# Fitting a minibinder to a charged face of a PadR regulator

Charged side chains are comfortable in water, so a binder that covers them has to offer something in exchange. That is the problem posed by this site on a bacterial DNA-binding transcriptional regulator of the PadR family, where arginines, lysines and acidic residues mingle with tyrosine rings.

Target sequence: MSMQILIMGLLKDEPRHPYEMKRVMKKQNWDRLFSITDGNLYHNIRKAEERGNIRGSKKEQIEQRPSRTVYELTVQGEEVLAEMITEVFRQQRMDVSLVYPALLFVHYSNRELVEEAVRTWARNLEDIEESSQQYEPPASYIVKHFEERKKVDRRWLLEIADWLDSVND

Starting binder, 68 residues in four helices and their loops: MTAKELLDKFDEEDKEWFADFLKENFPGLDYESFSEDDKKAAVQAFILMLDGKPEEAFKIIAEVKKNN

Co-folded model of the target and the binder:
């Protein structure tokens, strides 16, 4: 599910066999966020194909090599990818398995809509204030961690929004 | 045809993918110690993966794992 943006983004870069995709994903350390196994990869490819977002075709054999199925993004898939990227930022949840691929492929989306979504998210985080000092252990440690993560996230989102503003022109 | 003869038809990229395939799908097992029948089955499963037939490949993988 969270692999869909990653798969479709890699296929918008160029058509690929699943093993080519798997190698790129591991080279870029996506296996730190995703279970990148043949089973999980082919499951996600099948889902994207069933939805009409990608399609496969057999690559012509050269000499005696085994035949291969190469996938490419469809016209519908390009539209869906752009919409998925924007929606990730509109959900205002720091799920890095969605946010990191959406950011990496943000150039395949409407970057003005993404900038708007990111700034709205950062603004909404600022409006929430709590102090761990109002709670006794162990709850105080939970609240403290939550508040520190919120500060880090807000700062990060503002940096991204400023970057998007600088390139949207 | 032997597993070795089948593998000799692969280029270097295919052989790198096969090595990755073995590491992932037969973890903790030593392909070189497989019987000839199981080596052939592992190569056939890999060929099926290349051809976009993962369900058939996984059936063979499961059988080879049972044998080893």
């Amino acid at each position: 599910m969270s692999m869909q943006i990653l798969i479709m983004g890699l296929l918008k870069d160029e058509p690929r066999h699943p093993y080519e995709m798997k190698r790129v994903m591991k080279k870029q350390n996506w296996d730190r966020l995703f279970s990148i196994t043949d089973g999980n990869l082919y499951h996600n490819i099948r889902k994207a194909e069933e939805r009409g977002n990608i399609r496969g075709s057999k690559k012509e054999q050269i000499e005696q090599r085994p035949s291969r199925t190469v996938y490419e993004l469809t016209v519908q898939g390009e539209e869906v990818l752009a919409e998925m990227i924007t929606e990730v930022f509109r959900q205002q949840r720091m799920d890095v398995s969605l946010v990191y691929p959406a950011l990496l492929f943000v150039h395949y989306s409407n970057r003005e809509l993404v900038e708007e979504a990111v700034r709205t998210w950062a603004r909404n985080l600022e409006d929430i204030e709590e102090s761990s000092q109002q709670y006794e252990p162990p709850a105080s440690y939970i609240v403290k961690h939550f508040e520190e993560r919120k500060k880090v996230d807000r700062r990060w989102l503002l940096e991204i929004a400023d970057w998007l503003d600088s390139v949207n022109d | 045809m032997t597993a070795k003869e089948l593998l000799d038809k692969f280029d270097e990229e295919d052989k790198e993918w096969f090595a990755d395939f073995l590491k992932e799908n037969f973890p903790g097992l030593d392909y070189e110690s497989f019987s000839e029948d199981d080596k052939k089955a592992a190569v056939q499963a890999f060929i099926l993966m290349l051809d976009g037939k993962p369900e058939e490949a996984f059936k063979i993988i499961a059988e080879v794992k049972k044998n080893n």

Each variant applies one or more swaps to the template, the best binder so far, and is compared with it. All structures and all gains or losses in binding come from computation, with no measurement to confirm them.

## 1. What does leucine in place of Met49 do?

Result: The variant is predicted to bind more tightly and becomes the template. On helix 3, leucine keeps methionine's contacts with target Asp38 and Tyr42 but leaves target Tyr19. That ring also loses binder Leu50 and gains binder Phe21, so the shorter side chain may allow a better arrangement of its neighbors.

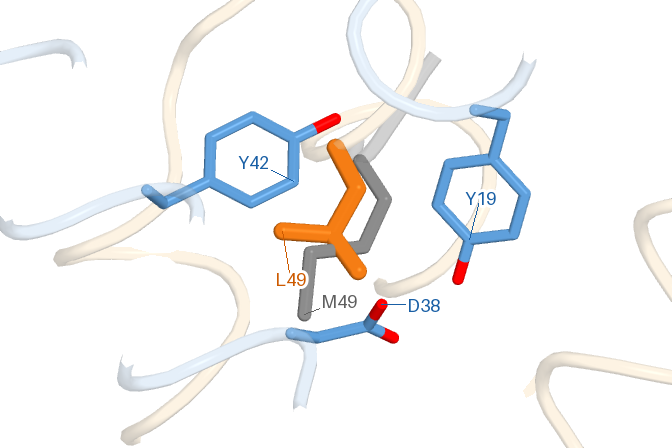
Leucine (orange) in place of Met49 (gray), with target Tyr19, Asp38 and Tyr42 (blue). Each close-up shows one of several predicted models, with close polar atoms joined by dashes; the text follows the consensus of the predictions, so the two can differ.

## 2. What about tyrosine in place of Phe10 and aspartate in place of Glu55?

Result: The pair scores below the template. Loop residue 10 still meets target Pro66, and the shorter acid on helix 4 keeps its salt bridge to target Arg46, though it no longer rests against it. Binder Glu13 and Leu50 lose target Arg68 and Pro66, respectively. Either swap could be responsible.

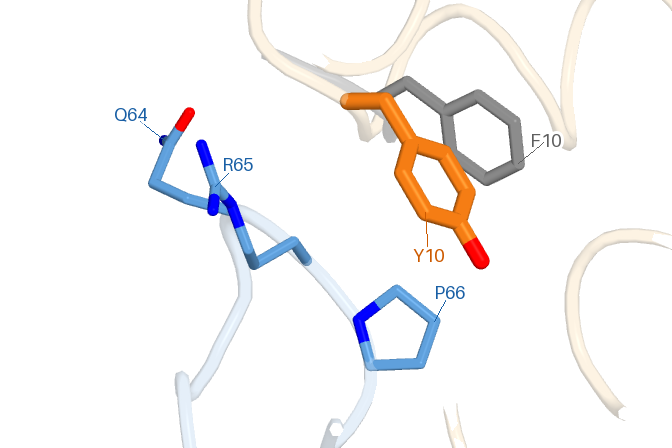
Tyrosine in place of Phe10, with target Gln64, Arg65 and Pro66.

## 3. How do tryptophan in place of Glu13 and serine in place of Phe46 fare?

Result: Predicted binding is far weaker. On helix 2, Trp13 trades a salt bridge to target Arg68 for contact with target His17, Tyr19, Glu20 and Arg68, largely at the expense of binder Trp17. On helix 3, serine loses phenylalanine's contact with target Tyr19. The added ring seems to compete for surface already covered.

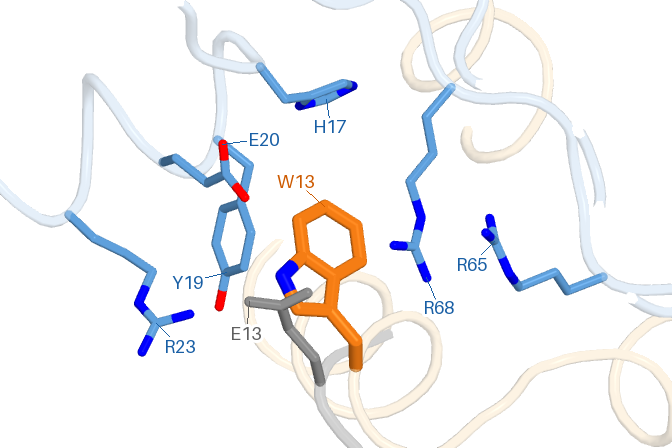
Tryptophan in place of Glu13, with target His17, Tyr19, Glu20 and Arg68.

## 4. What follows from serine in place of Asp11 and tyrosine in place of Phe58?

Result: This variant scores far below the template. Tyr58, on helix 4, adds hydrogen bonds to the backbone of target Asp38 and Gly39. Loop residue 11, however, loses its salt bridges to target Arg65 and Arg68, and binder Glu13 and Trp17 also release the latter. The new bonds may not repay those losses.

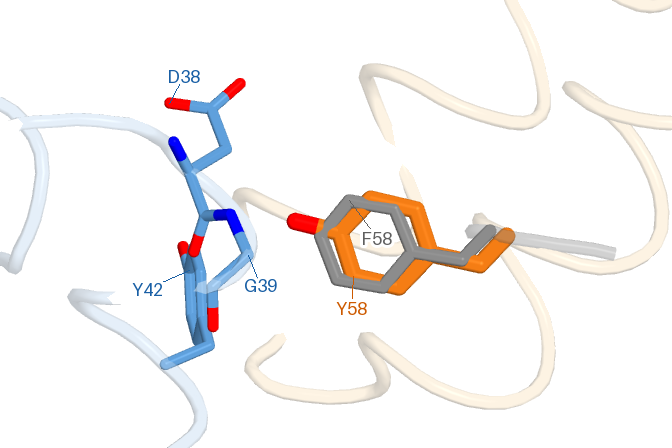
Tyrosine in place of Phe58, with target Asp38, Gly39 and Tyr42.

## 5. What happens with threonine in place of Asn25 and alanine in place of Leu49?

Result: The swaps are predicted to destabilize the complex severely. In the template, Asn25 on helix 2 hydrogen-bonds to target Asp38, while Leu49 lies against target Asp38 and Tyr42. The variant cannot be placed reliably on the target, so lost support around that aspartate is only a possible explanation.

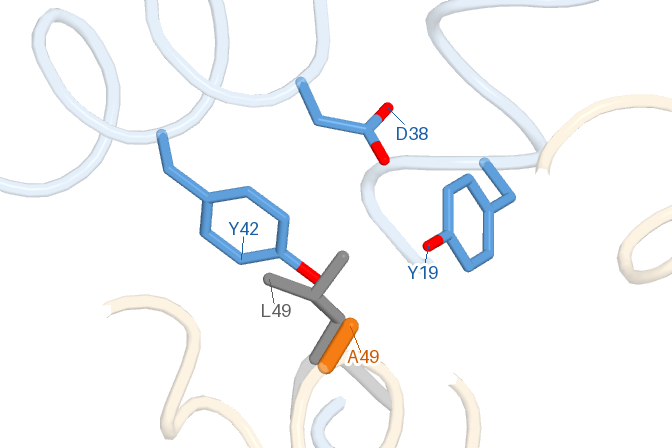
Alanine in place of Leu49, with target Tyr19, Asp38 and Tyr42.

## 6. What comes of glutamate in place of Asp14 and serine in place of Gly52?

Result: Together they are predicted to stabilize the complex, and both join the template. Where the loop glycine only grazes target Thr69 and Tyr71, serine sits against the first and hydrogen-bonds to the second. Glu14, on helix 2, keeps the salt bridge to target Arg68 but here lacks the one to target Arg65. The loop's new contacts may help, though neither swap is tested alone.

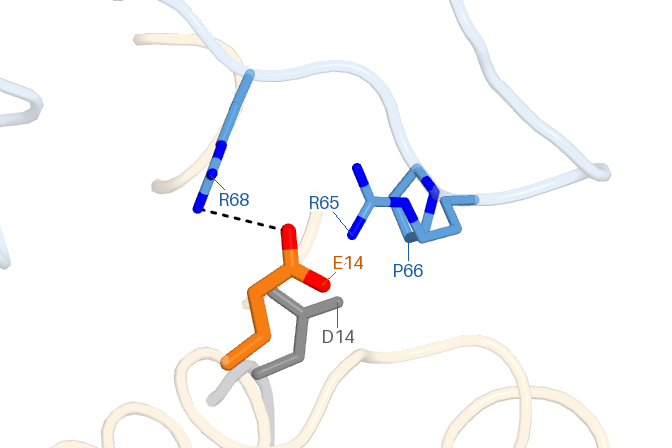
Glutamate in place of Asp14, with target Arg65, Pro66 and Arg68.

## 7. How about lysine in place of Trp17 and isoleucine in place of Phe58?

Result: The combination is predicted to be highly damaging. It removes the helix 2 ring that spans target His17, Tyr19, Glu20 and Arg68, along with the ring covering target Asp38 and Gly39. Losing both broad surfaces is a plausible cause, but no dependable model of this complex emerges.

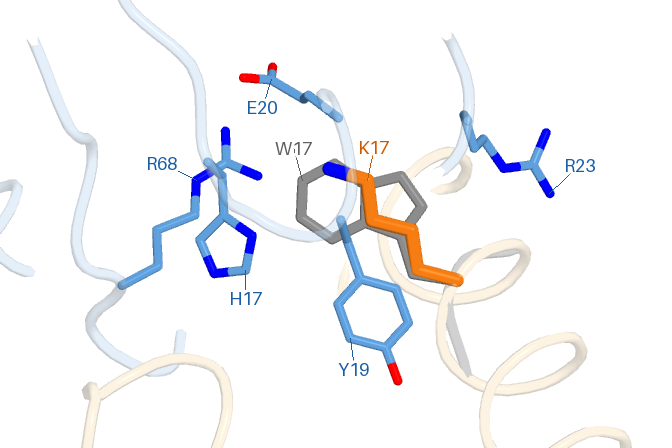
Lysine in place of Trp17, overlaid on the template's pose, with target His17, Tyr19, Glu20 and Arg68.

## 8. What does alanine in place of Leu50 change?

Result: This single swap is predicted to weaken binding greatly. Alanine still touches target Pro66, but this helix 3 position loses its backbone hydrogen bonds to target His17 and Thr69. Since alanine has the same backbone groups, leucine's side chain probably holds the main chain where those bonds can form.

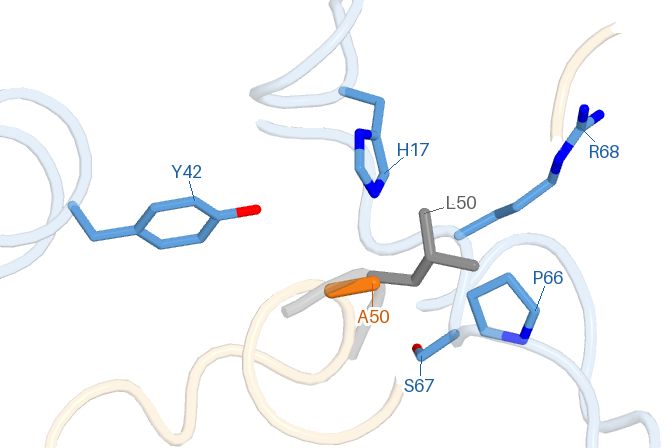
Alanine in place of Leu50, with target His17, Pro66 and Arg68.

## 9. How does glycine in place of Phe58 compare?

Result: It scores below the template. Contact with target Asp38 and Gly39 vanishes, and binder Asp51 loses its backbone hydrogen bond to target Thr69. A glycine on the target leaves room for a ring to lie close, which may explain why phenylalanine suits this spot. The swap could also loosen helix 4.

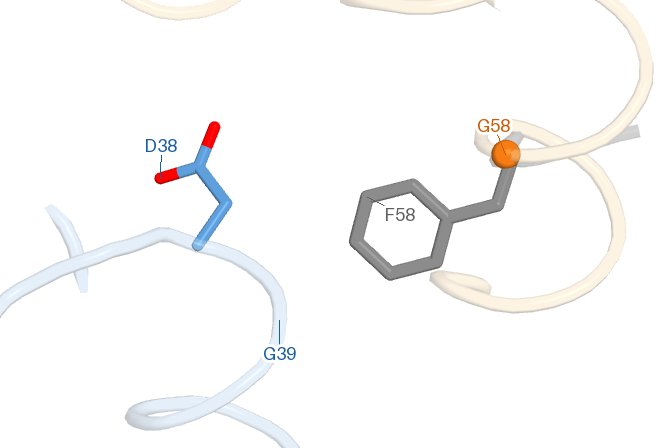
Glycine in place of Phe58, with target Asp38 and Gly39.

## 10. What about leucine in place of Lys9, lysine in place of Asp51 and aspartate in place of Glu55?

Result: The trio is predicted to be tolerated, with no real gain, so the template stays. Leu9, on helix 1, only brushes lysine's former partner, target Gln64. Lys51, on helix 3, gives up the salt bridge to target Lys58 and the hydrogen bond to target Ser67, keeping its backbone bond to target Thr69. Asp55 still pairs with target Arg46. The contacts do not explain why the losses cost so little.

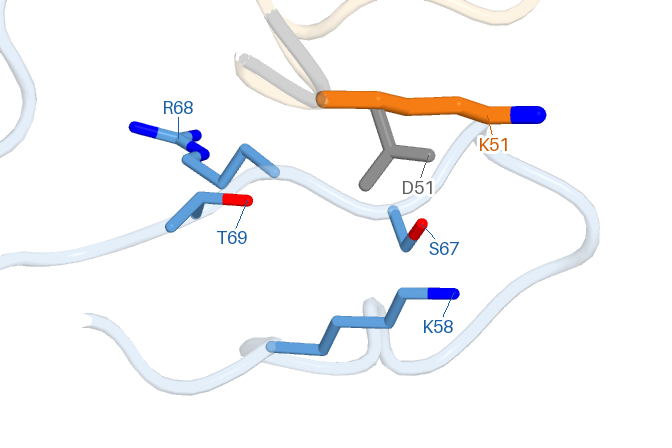
Lysine in place of Asp51, with target Lys58, Ser67 and Thr69.

## 11. What do phenylalanine in place of Leu50 and leucine in place of Ser52 do?

Result: The variant is predicted to bind much more weakly. Both larger side chains find target surface, but position 50 loses its backbone bonds to target His17 and Thr69, and position 52 its hydrogen bond to target Tyr71. Between them, Asp51 releases target Lys58 and Ser67. Extra bulk appears to push this segment out of alignment.

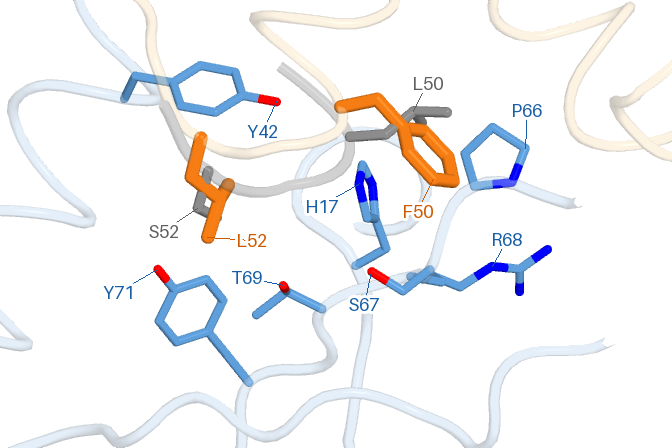
Phenylalanine in place of Leu50 and leucine in place of Ser52, with target His17, Pro66, Thr69 and Tyr71.

## 12. How do glutamine in place of Glu13, leucine in place of Asp51 and threonine in place of Ser52 fare?

Result: They score far below the template. Glutamine removes a like-charge pairing with target Glu20, but Leu51 loses the polar links to target Lys58, Ser67 and Thr69. Thr52 touches target Tyr42 and Tyr71 without serine's hydrogen bond. These losses may outweigh any relief from repulsion.

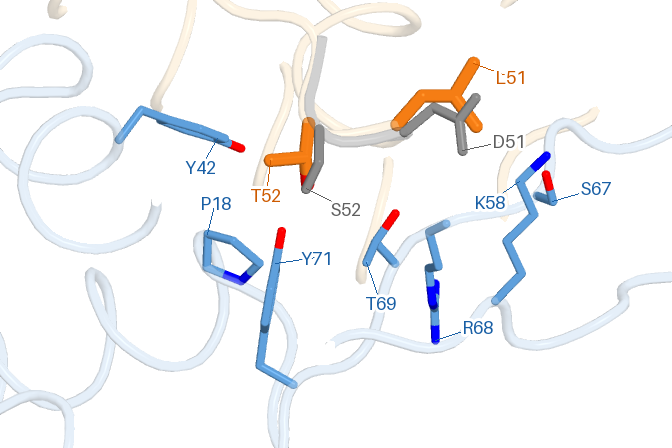
Leucine in place of Asp51 and threonine in place of Ser52, with target Lys58, Ser67, Thr69 and Tyr71.

## 13. What happens with aspartate in place of Trp17?

Result: Weaker binding is predicted. Aspartate gains a salt bridge to target Arg23 and still meets target Tyr19, but abandons target His17, Glu20 and Arg68. Even among basic neighbors, a new charge pair seems worth less than tryptophan's broad coverage.

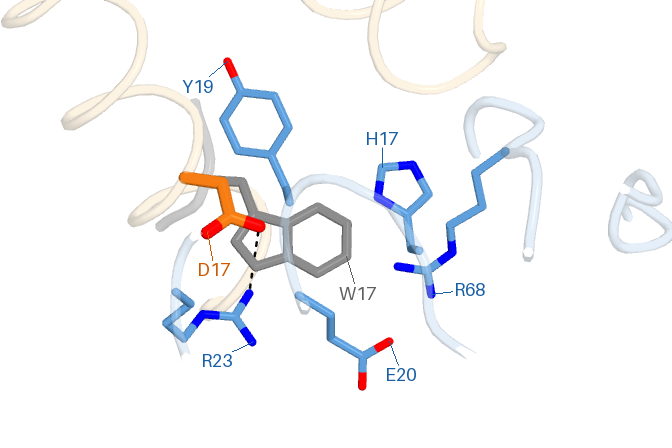
Aspartate in place of Trp17, with target His17, Tyr19, Glu20, Arg23 and Arg68.

## 14. What follows from tyrosine in place of both Phe46 and Glu55, with serine in place of Phe58?

Result: The set is predicted to destabilize the complex sharply. Tyr46 stays against target Tyr19, but Tyr55 loses the salt bridge to target Arg46, and Ser58 leaves target Asp38 and Gly39. Helix 4's reduced hold is a likely cause, although the swaps are not separated.

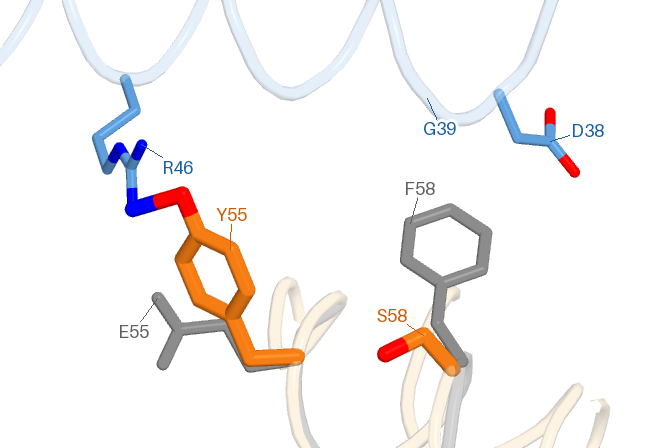
Serine in place of Phe58 and tyrosine in place of Glu55, with target Asp38, Gly39 and Arg46.

## 15. How about serine in place of Asp11, tyrosine in place of Phe46 and asparagine in place of Ser52?

Result: The variant scores far below the template. Asparagine preserves the hydrogen bond to target Tyr71. Ser11, though, cannot form aspartate's salt bridge to target Arg65, and Tyr46 now scarcely reaches target Tyr19. Both variants carrying Ser11 fare badly, which suggests, without proving, that the charge matters.

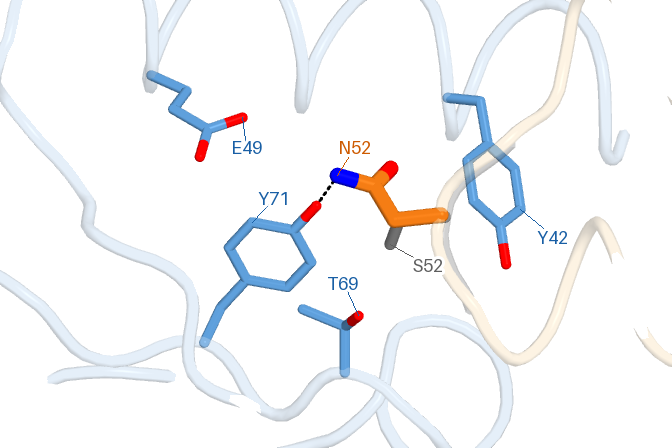
Asparagine in place of Ser52, with target Tyr42, Thr69 and Tyr71.

## 16. What does leucine in place of Asp51 do alone?

Result: It is predicted to be damaging. Leucine keeps the backbone bond to target Thr69 but loses the salt bridge to target Lys58 and the hydrogen bond to target Ser67. Lysine loses these too in variant 10 at no net cost, so the trouble may be a hydrophobic group in polar surroundings.

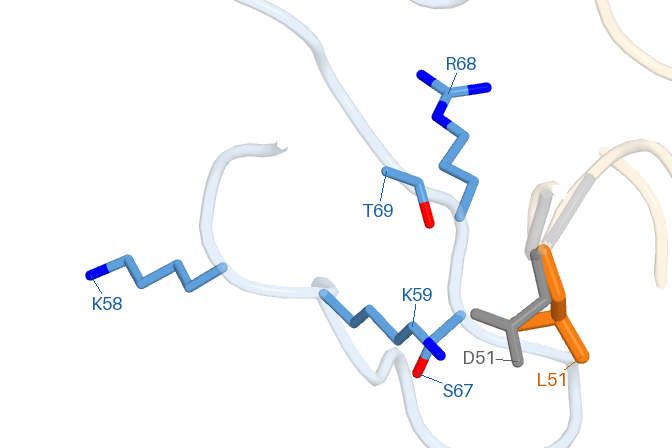
Leucine in place of Asp51, with target Lys58, Ser67 and Thr69.

## 17. What comes of histidine in place of Asn25, glutamine in place of Lys39 and aspartate in place of Glu55?

Result: The combination is predicted to be advantageous, and all three swaps enter the template. His25 keeps the hydrogen bond to target Asp38 and now also leans against it. Gln39, on helix 3, has no lasting target contact, while Asp55 retains the salt bridge to target Arg46. Histidine's added contact may contribute, but the credit belongs to the set.

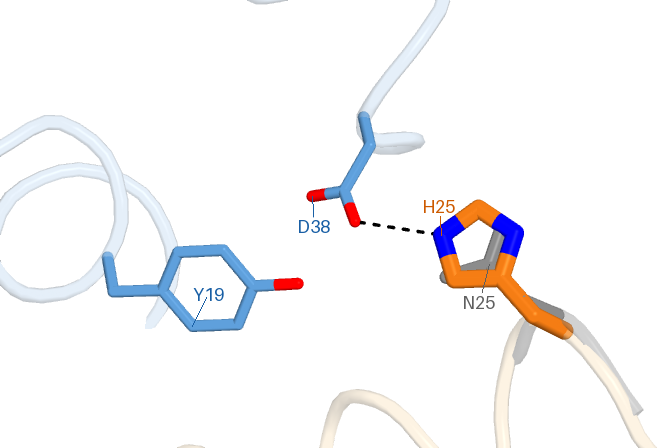
Histidine in place of Asn25, with target Tyr19 and Asp38.

## 18. What about leucine in place of both Lys9 and Ala19, with asparagine in place of the binder's Asp38?

Result: Predicted binding is essentially unchanged, and the template stays. Binder positions 19 and 38, on helices 2 and 3, have no persistent target partner before or after. Leu9 only skims target Gln64, Arg65 and Pro66, suggesting that lysine's contact with that glutamine is dispensable.

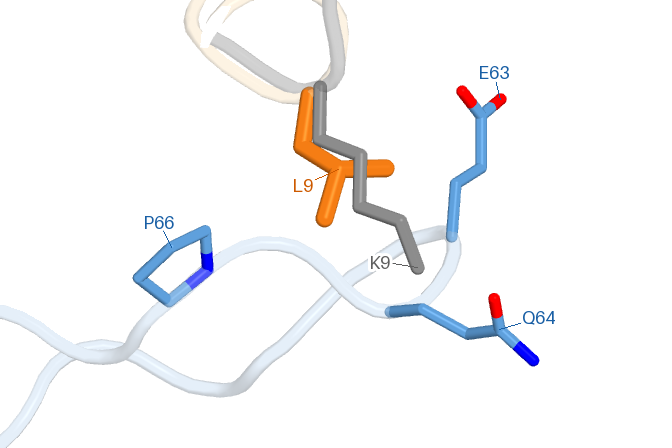
Leucine in place of Lys9, with target Glu63, Gln64 and Pro66.

## 19. How do leucine in place of Lys9, lysine in place of Asp51 and alanine in place of Lys59 compare?

Result: The variant scores about level with the template and is not adopted. Leu9 again makes only glancing contact, and position 59 on helix 4 remains without a steady partner. Lys51 drops target Lys58 and Ser67 but keeps its backbone bond to target Thr69, further evidence that this salt bridge may be optional.

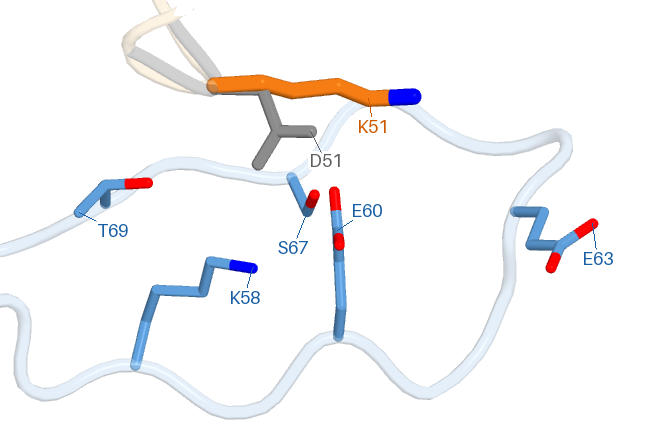
Lysine in place of Asp51, with target Lys58, Glu60, Glu63, Ser67 and Thr69.

## What this target wants from a binder

The best design is variant 17, which is predicted to bind far more tightly than the start. It carries Glu14, His25, Gln39, Leu49, Ser52 and Asp55.

Final sequence: MTAKELLDKFDEEEKEWFADFLKEHFPGLDYESFSEDDQKAAVQAFILLLDSKPDEAFKIIAEVKKNN

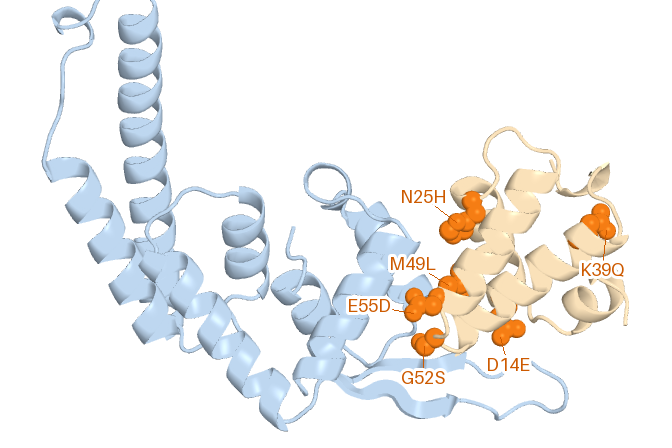
The final complex, with the target pale blue, the binder pale orange and side chains that differ from the start as orange spheres.

The predictions favor well-fitted hydrophobic side chains supported by polar partners. Single swaps make the clearest case for three binder positions: a broad ring at 17 across target His17, Tyr19, Glu20 and Arg68; phenylalanine at 58 over target Asp38 and Gly39; and leucine at 50, with its backbone bonded to target His17 and Thr69. Leucine is also preferred to methionine at 49, beside target Tyr42.

Combined swaps give less direct support to Phe46 against target Tyr19, and to hydrogen bonds from His25 and Ser52 to target Asp38 and Tyr71, respectively. The favored design also sets acids opposite arginines. In its final model, Asp11 and Glu14 both reach target Arg65 and Arg68, and Asp55 pairs with target Arg46. Binder position 9 looks permissive, while 51 appears to accept either charge more readily than leucine.

The predictions argue against stripping away the rings, crowding Trp17 with a second tryptophan, removing the acid at 11 or 55, shrinking Leu50, or adding bulk at 50 and 52 at the expense of their hydrogen bonds.